The target is the flagellar secretion chaperone FliS from Gammaproteobacteria.

Target sequence: MESMKAAVNAYQNVQIDAAVLGASPHELIAKLLAKSIESIAEAKGYMIKGDIPNKSAHLQIAMSIISDGLRGSLDMEAGGEIAENLDSLYEYMLQRLMSSHAGNDPALLDEVAALLRQIKSGWDGIKP

Starting nanobody, numbered sequentially along the chain: EVQLVESGGGLVQAGGSLRLSCVASGITISGRYLAWYRQPPGNERDWVATIGPGITAYADSVKGRFTVSRDNAKNTLYLQMNSLEPEDTATYYCWDHETNIWGQGTLVTVSS

Computed backbone of the complex, before any changes:
């Protein structure tokens, strides 16, 4: 319930389609993972074009999803080591996204996107 | 014009402390993703610490010793550096994610 509120707030802050607000907690996390991957791909396209403002905007969307939605959804009390490991991984991803932006390095975007796809694959395999 | 101006660097003995400041103009730091980076002599610029909406994060090498903070009223980002080691010697830069603007840097030298 606190994790659902964090996920809903993250979607509202990035102005995502209202249809997502009716999704189950499992569906909401799946959509957050998908949207973060999409935003990173968009940022990479703008990076290649040299479009700094749009690169920054799409990275901020991805970072907000990771920090507010995905990290905010972790049940650190009940989740134990798994939740702690995911929290650390999300923190690493935030660092890599900012480093990609600062250094104009698209390989770091690819790295984060790959990690998010692995997490999404595992998440999608869990029964709702 | 957006500017970030670092200060507070200097020479300090190992085990000592320094507080770096980064004064922003042309932007309001409240609600932004801001970071400290450092560039050791002859090396690439390394991430040190980040502060942003709902999050504060540190490089493993500085966890427990460094604290990033901000004072919205003074429009200033801080880096409190404790238990300094010679490997902390570097030019320290602040950085704003949204504008991709860097400060000029402030040199920190830690002697043994």
């Amino acid at each position: 319930m606190e994790s659902m509120k964090a996920a809903v707030n993250a979607y509202q802050n990035v102005q995502i389609d209202a249809a997502v607000l009716g999704a189950s907690p499992h569906e909401l996390i799946a959509k957050l993972l998908a949207k973060s991957i999409e935003s990173i791909a968009e940022a990479k396209g703008y990076m290649i074009k040299g479009d700094i403002p749009n690169k920054s905007a799409h990275l901020q969307i991805a970072m907000s999803i990771i920090s507010d939605g995905l990290r905010g959804s972790l049940d650190m009390e009940a989740g134990g080591e798994i939740a702690e490991n995911l929290d650390s991984l999300y923190e690493y991803m935030l660092q890599r996204l900012m480093s990609s932006h600062a250094g104009n390095d698209p390989a770091l975007l690819d790295e984060v996107a790959a990690l998010l796809r692995q997490i999404k694959s595992g998440w999608d395999g869990i029964k709702p | 014009e957006v500017q970030l101006v670092e200060s507070g660097g200097g020479l300090v003995q190992a085990g000592g402390s320094l507080r770096l400041s980064c004064v922003a103009s042309g932007i309001t730091i409240s609600g932004r993703y801001l970071a400290w980076y450092r560039q050791p002599p002859g090396n690439e610029r390394d991430w040190v610490a980040t502060i942003g909406p709902g999050i504060t994060a540190y490089a493993d090498s500085v966890k427990g010793r460094f604290t990033v903070s901000r004072d919205n009223a003074k429009n200033t980002l801080y880096l409190q550096m404790n238990s300094l080691e010679p490997e902390d010697t570097a030019t320290y830069y602040c950085w704003d994610h949204e504008t991709n603007i860097w400060g000029q840097g402030t040199l920190v030298t830690v002697s043994s």

Every structure and every binding outcome here is a computer prediction, and none is measured.

In your view, is E98D, in the binder's CDR3, a gain or a loss for predicted binding?

Result: Seemingly a gain. The binder's E98 makes a backbone hydrogen bond with target S56, and D98 keeps it while also resting against target Q60. Aspartate carries the same charge on a shorter side chain, which may fit closer to this helix. The E98D design becomes the incumbent, the best so far and the base for the next step.

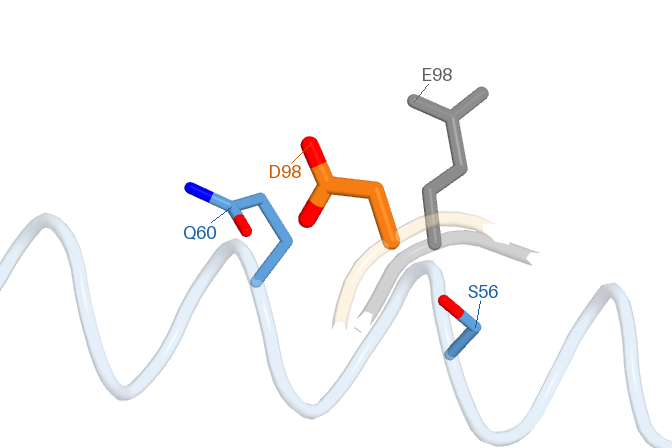
E98D beside target S56 and Q60, with the old side chain in gray, the new one in orange and target residues in blue. The close-ups each come from a single predicted structure, whose polar contacts are dashed; the text goes by what most predictions agree on, which may be fewer bonds.

In the model, does N100Y, also in CDR3, tighten or loosen the complex?

Result: It loosens the modelled complex greatly. The binder's N100 lies against target H101, but with the bulkier tyrosine the nanobody cannot be placed reliably, so there are no new contacts to explain the loss. The incumbent stays.

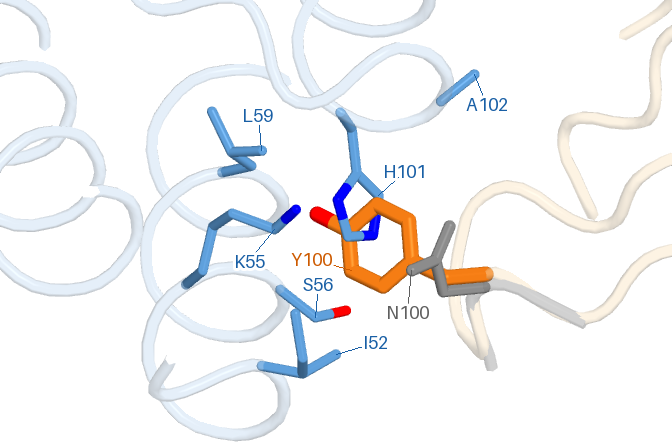
N100Y laid onto the earlier design's pose, near target I52, K55, S56, L59, H101 and A102.

Predicted gain, loss or no change from Y33W in CDR1?

Result: A large loss. The binder's Y33 sits against target M63 and M98. Tryptophan keeps both and reaches target S67 and L94, while binder H97 picks up target S56. However, CDR2 loses its backbone hydrogen bonds from P53 to target S67 and from G54 to target R71, along with the contact between I55 and target E91. The larger ring probably pushes that loop out of place.

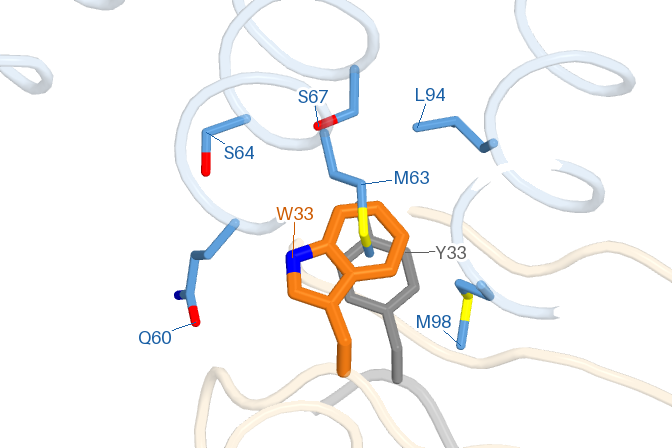
Y33W among target Q60, M63, S64, S67, L94 and M98.

If the same binder position takes Y33V, does predicted binding go down?

Result: Yes, it drops sharply, and the model finds no dependable placement. Short, branched valine presumably cannot cover target M63 and M98 as tyrosine does. Aromatic rings are good partners for methionine's flexible, sulfur-bearing side chain.

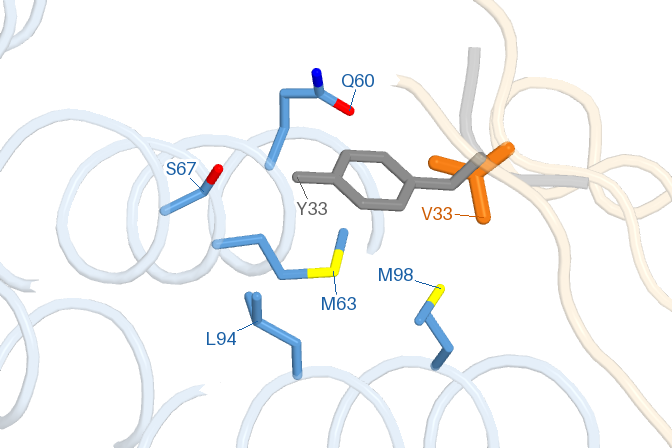
Y33V with target Q60, M63, S67, L94 and M98.

Going by the prediction, is P53N in CDR2 a change you would regret ordering?

Result: Probably; computed binding gets much worse. The binder's P53 makes a backbone hydrogen bond with target S67, whereas asparagine holds no lasting contact. Binder G54, I55 and H97 also let go of target R71, E91 and M98, respectively. A new salt bridge from binder K63 to target E91 and a hydrogen bond and packing between H97 and target S56 do not compensate. Proline's rigid ring may be what holds CDR2 in shape.

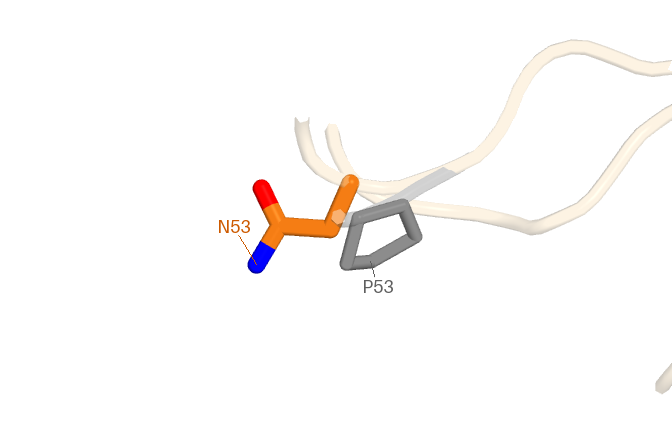
P53N, with the old binder laid onto the new pose and no target residue close enough to draw.

Would you call W95V, in CDR3, a gain or a loss for predicted binding?

Result: Seemingly a heavy loss. The binder's W95 spans target M98, H101 and A102, near the end of a helix. With valine the docking becomes uncertain, plausibly because so small a side chain cannot replace the broad face of the indole ring.

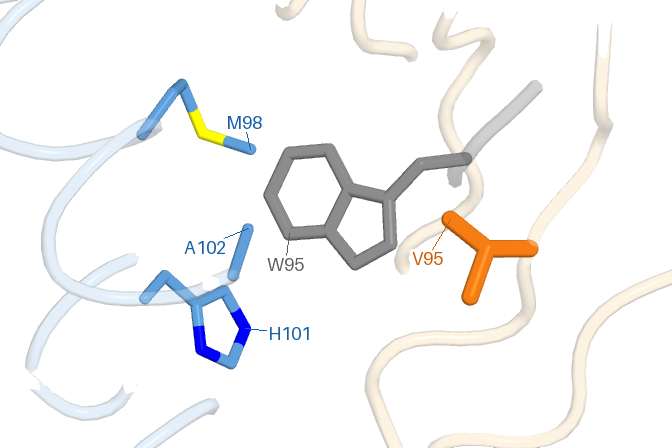
W95V beside target M98, H101 and A102.

Does D98S, in CDR3, tighten or loosen the computed complex?

Result: It loosens the computed complex. Serine preserves the backbone hydrogen bond with target S56 but gives up aspartate's contact with target Q60. Glutamate lacks that contact too, so aspartate's advantage seems to lie in its fit against Q60 more than in charge alone. The binder keeps D98.

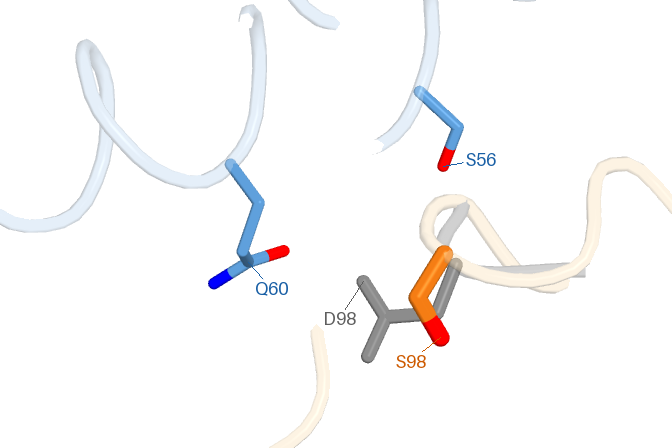
D98S beside target S56 and Q60.

Gain, loss or no change in the model from T50M in CDR2?

Result: A large loss. In the incumbent, T50 hydrogen-bonds to target Q95 and touches target M98. The methionine variant yields no trustworthy complex. It lacks threonine's hydroxyl, and its length may also crowd the site.

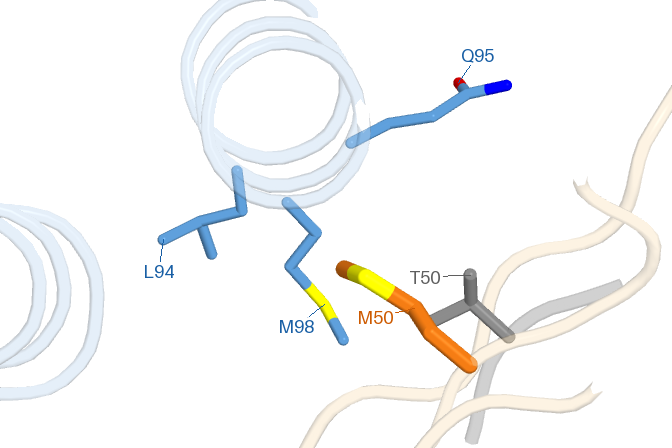
T50M near target L94, Q95 and M98.

Does introducing Y33T in CDR1 lower predicted binding?

Result: Yes, steeply, and the nanobody's position on the target is left unresolved. Threonine has a hydroxyl, as tyrosine does, but is about the size of valine. A hydroxyl alone appears to be no substitute for the ring against target M63 and M98.

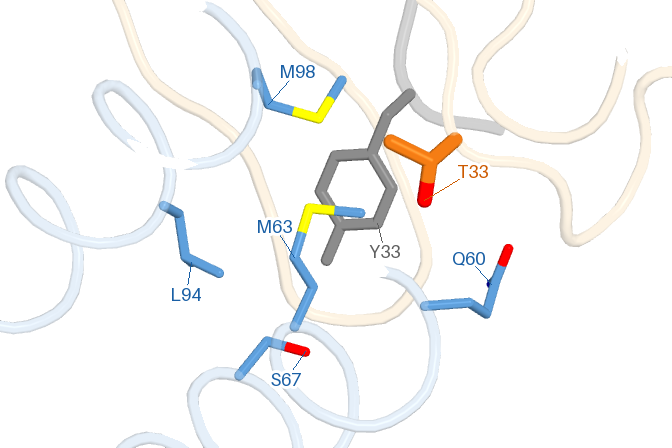
Y33T with target Q60, M63, S67, L94 and M98.

Would the model give you cause to regret ordering P53S in CDR2?

Result: Probably; predicted binding is far worse, with no reliable docking. Serine can form hydrogen bonds, but the binder's P53 bonds to target S67 through its backbone, so a polar side chain is not needed for that. The loss again suggests a role for proline's stiffness.

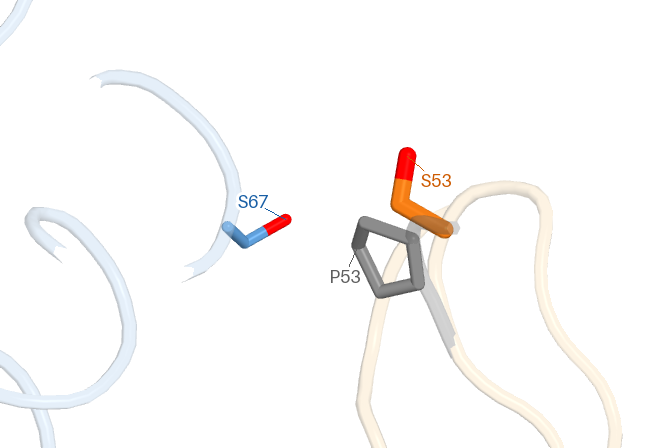
P53S laid onto the earlier design's pose, near target S67.

Is H97F, in CDR3, a gain or a loss for predicted binding, as you see it?

Result: Seemingly a gain. The binder's H97 nestles against target M63, M98 and H101 and makes a backbone hydrogen bond with H101. Phenylalanine retains all of this and adds target L59 and Q60. A slightly larger, nonpolar ring likely suits a patch rich in leucine and methionine. The design with E98D and H97F is now the incumbent.

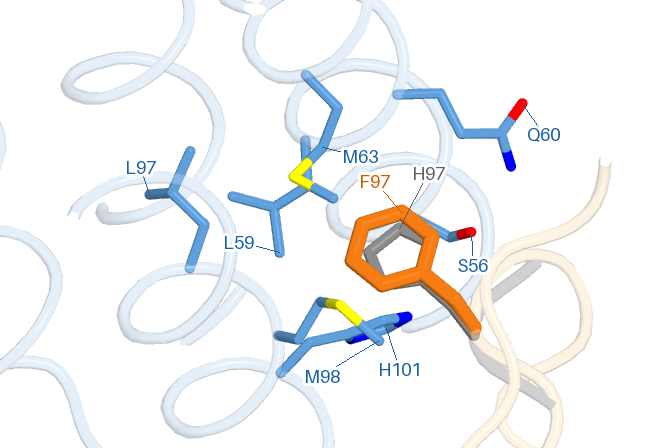
H97F among target S56, L59, Q60, M63, L97, M98 and H101.

In the model, is the complex tighter or looser with T50P in CDR2?

Result: The modelled complex is much looser. Proline still touches target M98 but loses threonine's hydrogen bond to target Q95. Binder I55 also parts from target E91, and binder D98 from target Q60. Neither methionine nor proline offers a hydroxyl, which points to that bond mattering, though proline may distort the backbone as well.

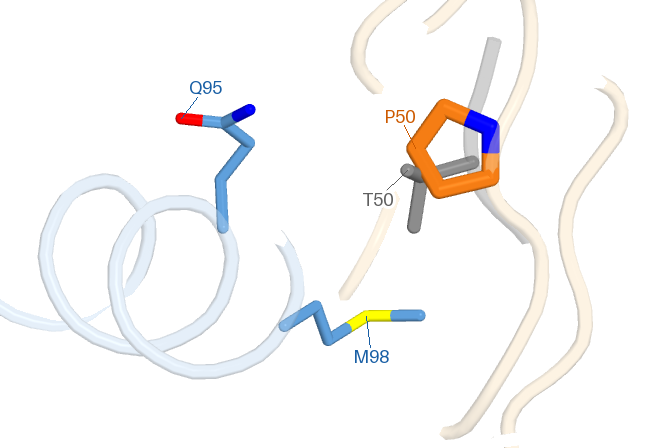
T50P beside target Q95 and M98.

Computed gain, loss or no change from G54M in CDR2?

Result: A large loss. The binder's G54 makes a backbone hydrogen bond with target R71, and methionine trades it for a contact with target S67. Having no side chain, glycine may let the loop turn tightly and bring its backbone close to the arginine.

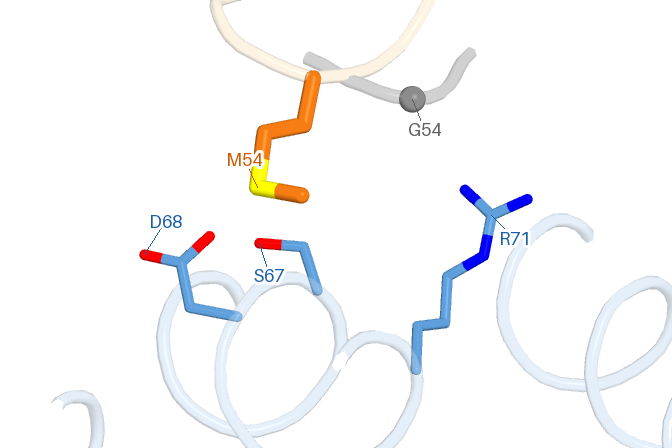
G54M near target S67, D68 and R71.

If W95L goes into CDR3, is binding expected to fall?

Result: Yes, it falls a long way, and the model cannot settle on a binding mode. Leucine is larger than valine and also hydrophobic, yet it too fails to stand in for tryptophan. Target M98, H101 and A102 seem to need a wide, flat partner.

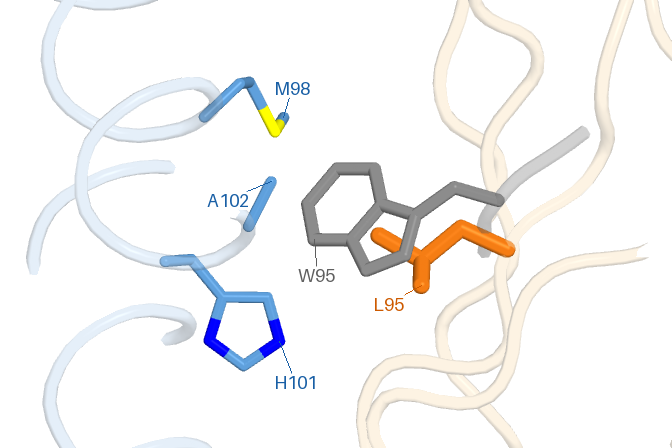
W95L beside target M98, H101 and A102.

On predicted binding, is P53A in CDR2 an order you would regret?

Result: Probably; it is predicted to bind far worse. In this incumbent P53 only grazes target S67, and alanine has no stable contact. The larger effect lies elsewhere, as binder G54 loses its bond to target R71, I55 leaves target E91 and W95 leaves target M98. With asparagine, serine and alanine all faring badly, proline's value is probably in positioning its neighbors.

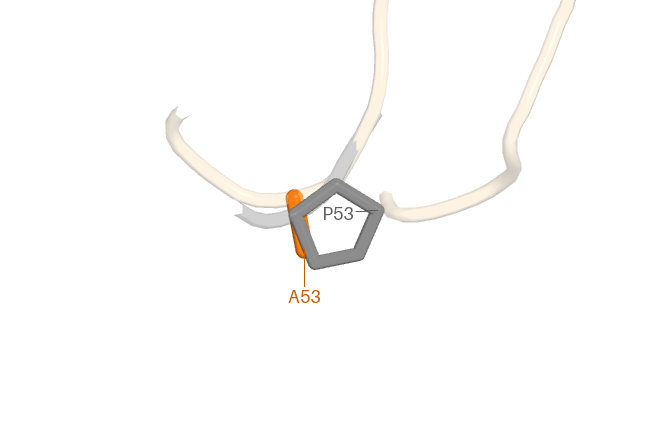
P53A, with the old binder laid onto the new pose and no target residue close enough to draw.

Would you judge N100Y, made in the current incumbent's CDR3, a predicted gain or a loss?

Result: Seemingly a gain. Where the binder's N100 touches only target H101, tyrosine lies against target I52, H101 and A102 and hydrogen-bonds to the backbone of the latter two. Its ring supplies surface, and its hydroxyl plausibly suits the exposed backbone at the helix end.

The same change does badly in the second step, and the two backgrounds differ only by H97F. Phenylalanine may seat CDR3 firmly enough for the tyrosine to find its place. The incumbent now carries E98D, H97F and N100Y.

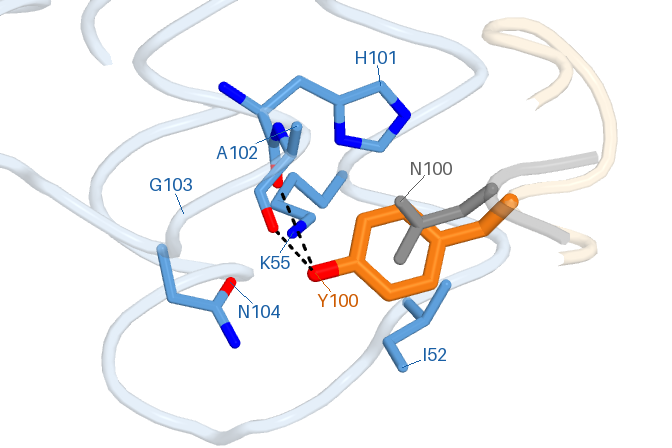
N100Y among target I52, K55, H101, A102, G103 and N104.

Does A57L, in CDR2, tighten or loosen the modelled complex?

Result: It loosens the modelled complex. The binder's A57 just brushes target Q95. Leucine presses against both target E91 and Q95, but binder I55 loses its own contact with Q95. The added hydrophobic bulk meets polar residues and may displace a better-placed neighbor.

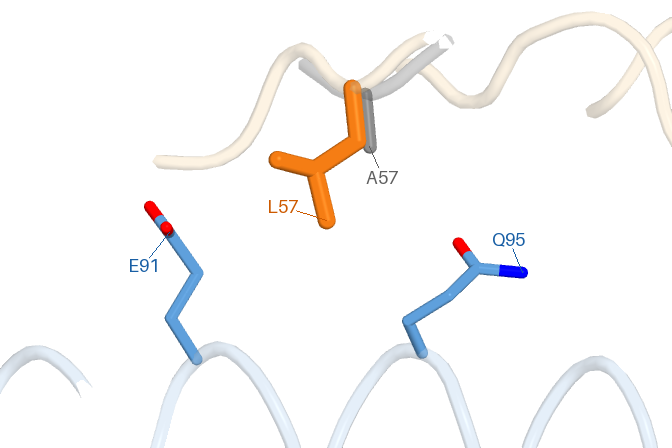
A57L beside target E91 and Q95.

Predicted gain, loss or no change from F97P in CDR3?

Result: A large loss. Proline keeps the contact with target M98 and the backbone hydrogen bond with target H101, but gives up phenylalanine's packing against target L59, Q60, M63 and H101. Across proline, histidine and phenylalanine, the outcome appears to follow how fully the side chain fills this patch.

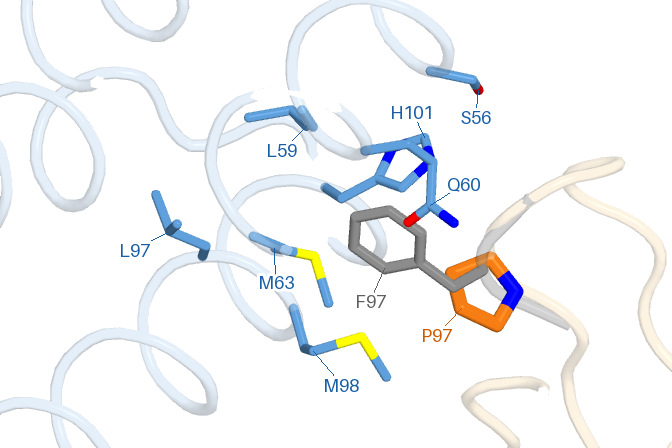
F97P among target S56, L59, Q60, M63, L97, M98 and H101.

With Y33L in CDR1, does computed binding go down?

Result: Yes, it drops markedly, and no convincing complex emerges. Leucine is hydrophobic enough for target M63 and M98 but lacks tyrosine's flat ring and reach. Since smaller residues and the larger tryptophan all do poorly, the site seems to demand a close match in shape. The incumbent stays.

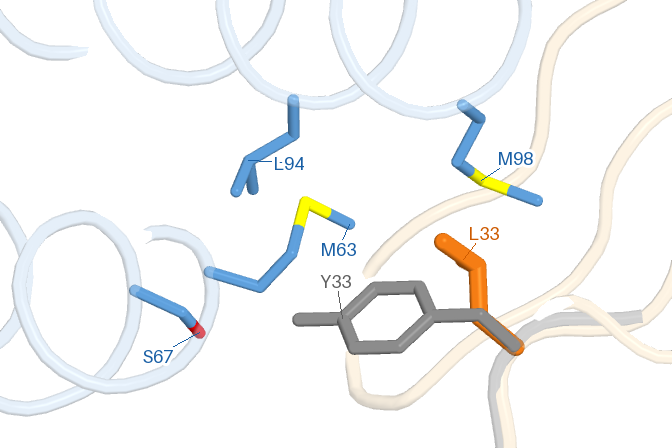
Y33L laid onto the earlier design's pose, near target M63, S67, L94 and M98.

The best design overall combines E98D, H97F and N100Y, all in CDR3. It is predicted to bind far better than the starting nanobody, and its interface is modelled with confidence.

Final sequence: EVQLVESGGGLVQAGGSLRLSCVASGITISGRYLAWYRQPPGNERDWVATIGPGITAYADSVKGRFTVSRDNAKNTLYLQMNSLEPEDTATYYCWDFDTYIWGQGTLVTVSS

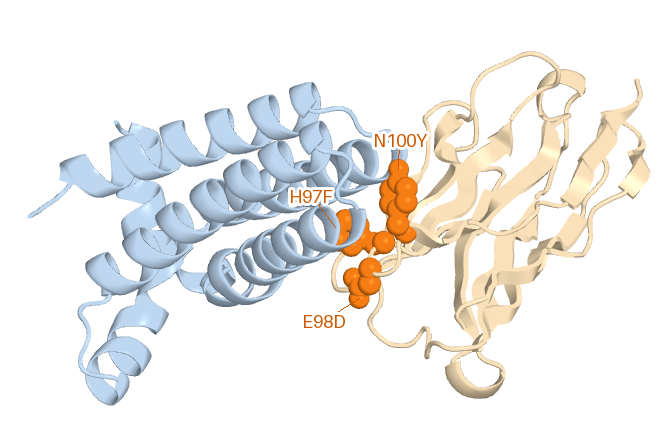
The whole final complex, with the target in pale blue, the binder in pale orange and the side chains that differ from the start as orange spheres.

For this helical face of FliS, the predictions favor aromatic side chains around target M63, M98 and H101. On the binder, that means tyrosine at 33, tryptophan at 95 and phenylalanine at 97. With F97 in place, they also favor tyrosine at 100, reaching target I52 and the backbone of H101 and A102. Binder framework residues Y37 and W102 touch target A102, and W47 touches target Q95, though no step tests them.

Around that core, the predictions favor compact residues on the binder: aspartate at 98 for target S56 and Q60, threonine at 50 for target Q95, and proline at 53 followed by glycine at 54, whose backbone meets target R71. Alanine at 57 appears to leave room for I55 against target E91 and Q95. They argue against shrinking the aromatic residues, enlarging Y33, replacing P53 or T50, and adding bulk at 54 or 57, since new contacts can come at the expense of those already holding the interface.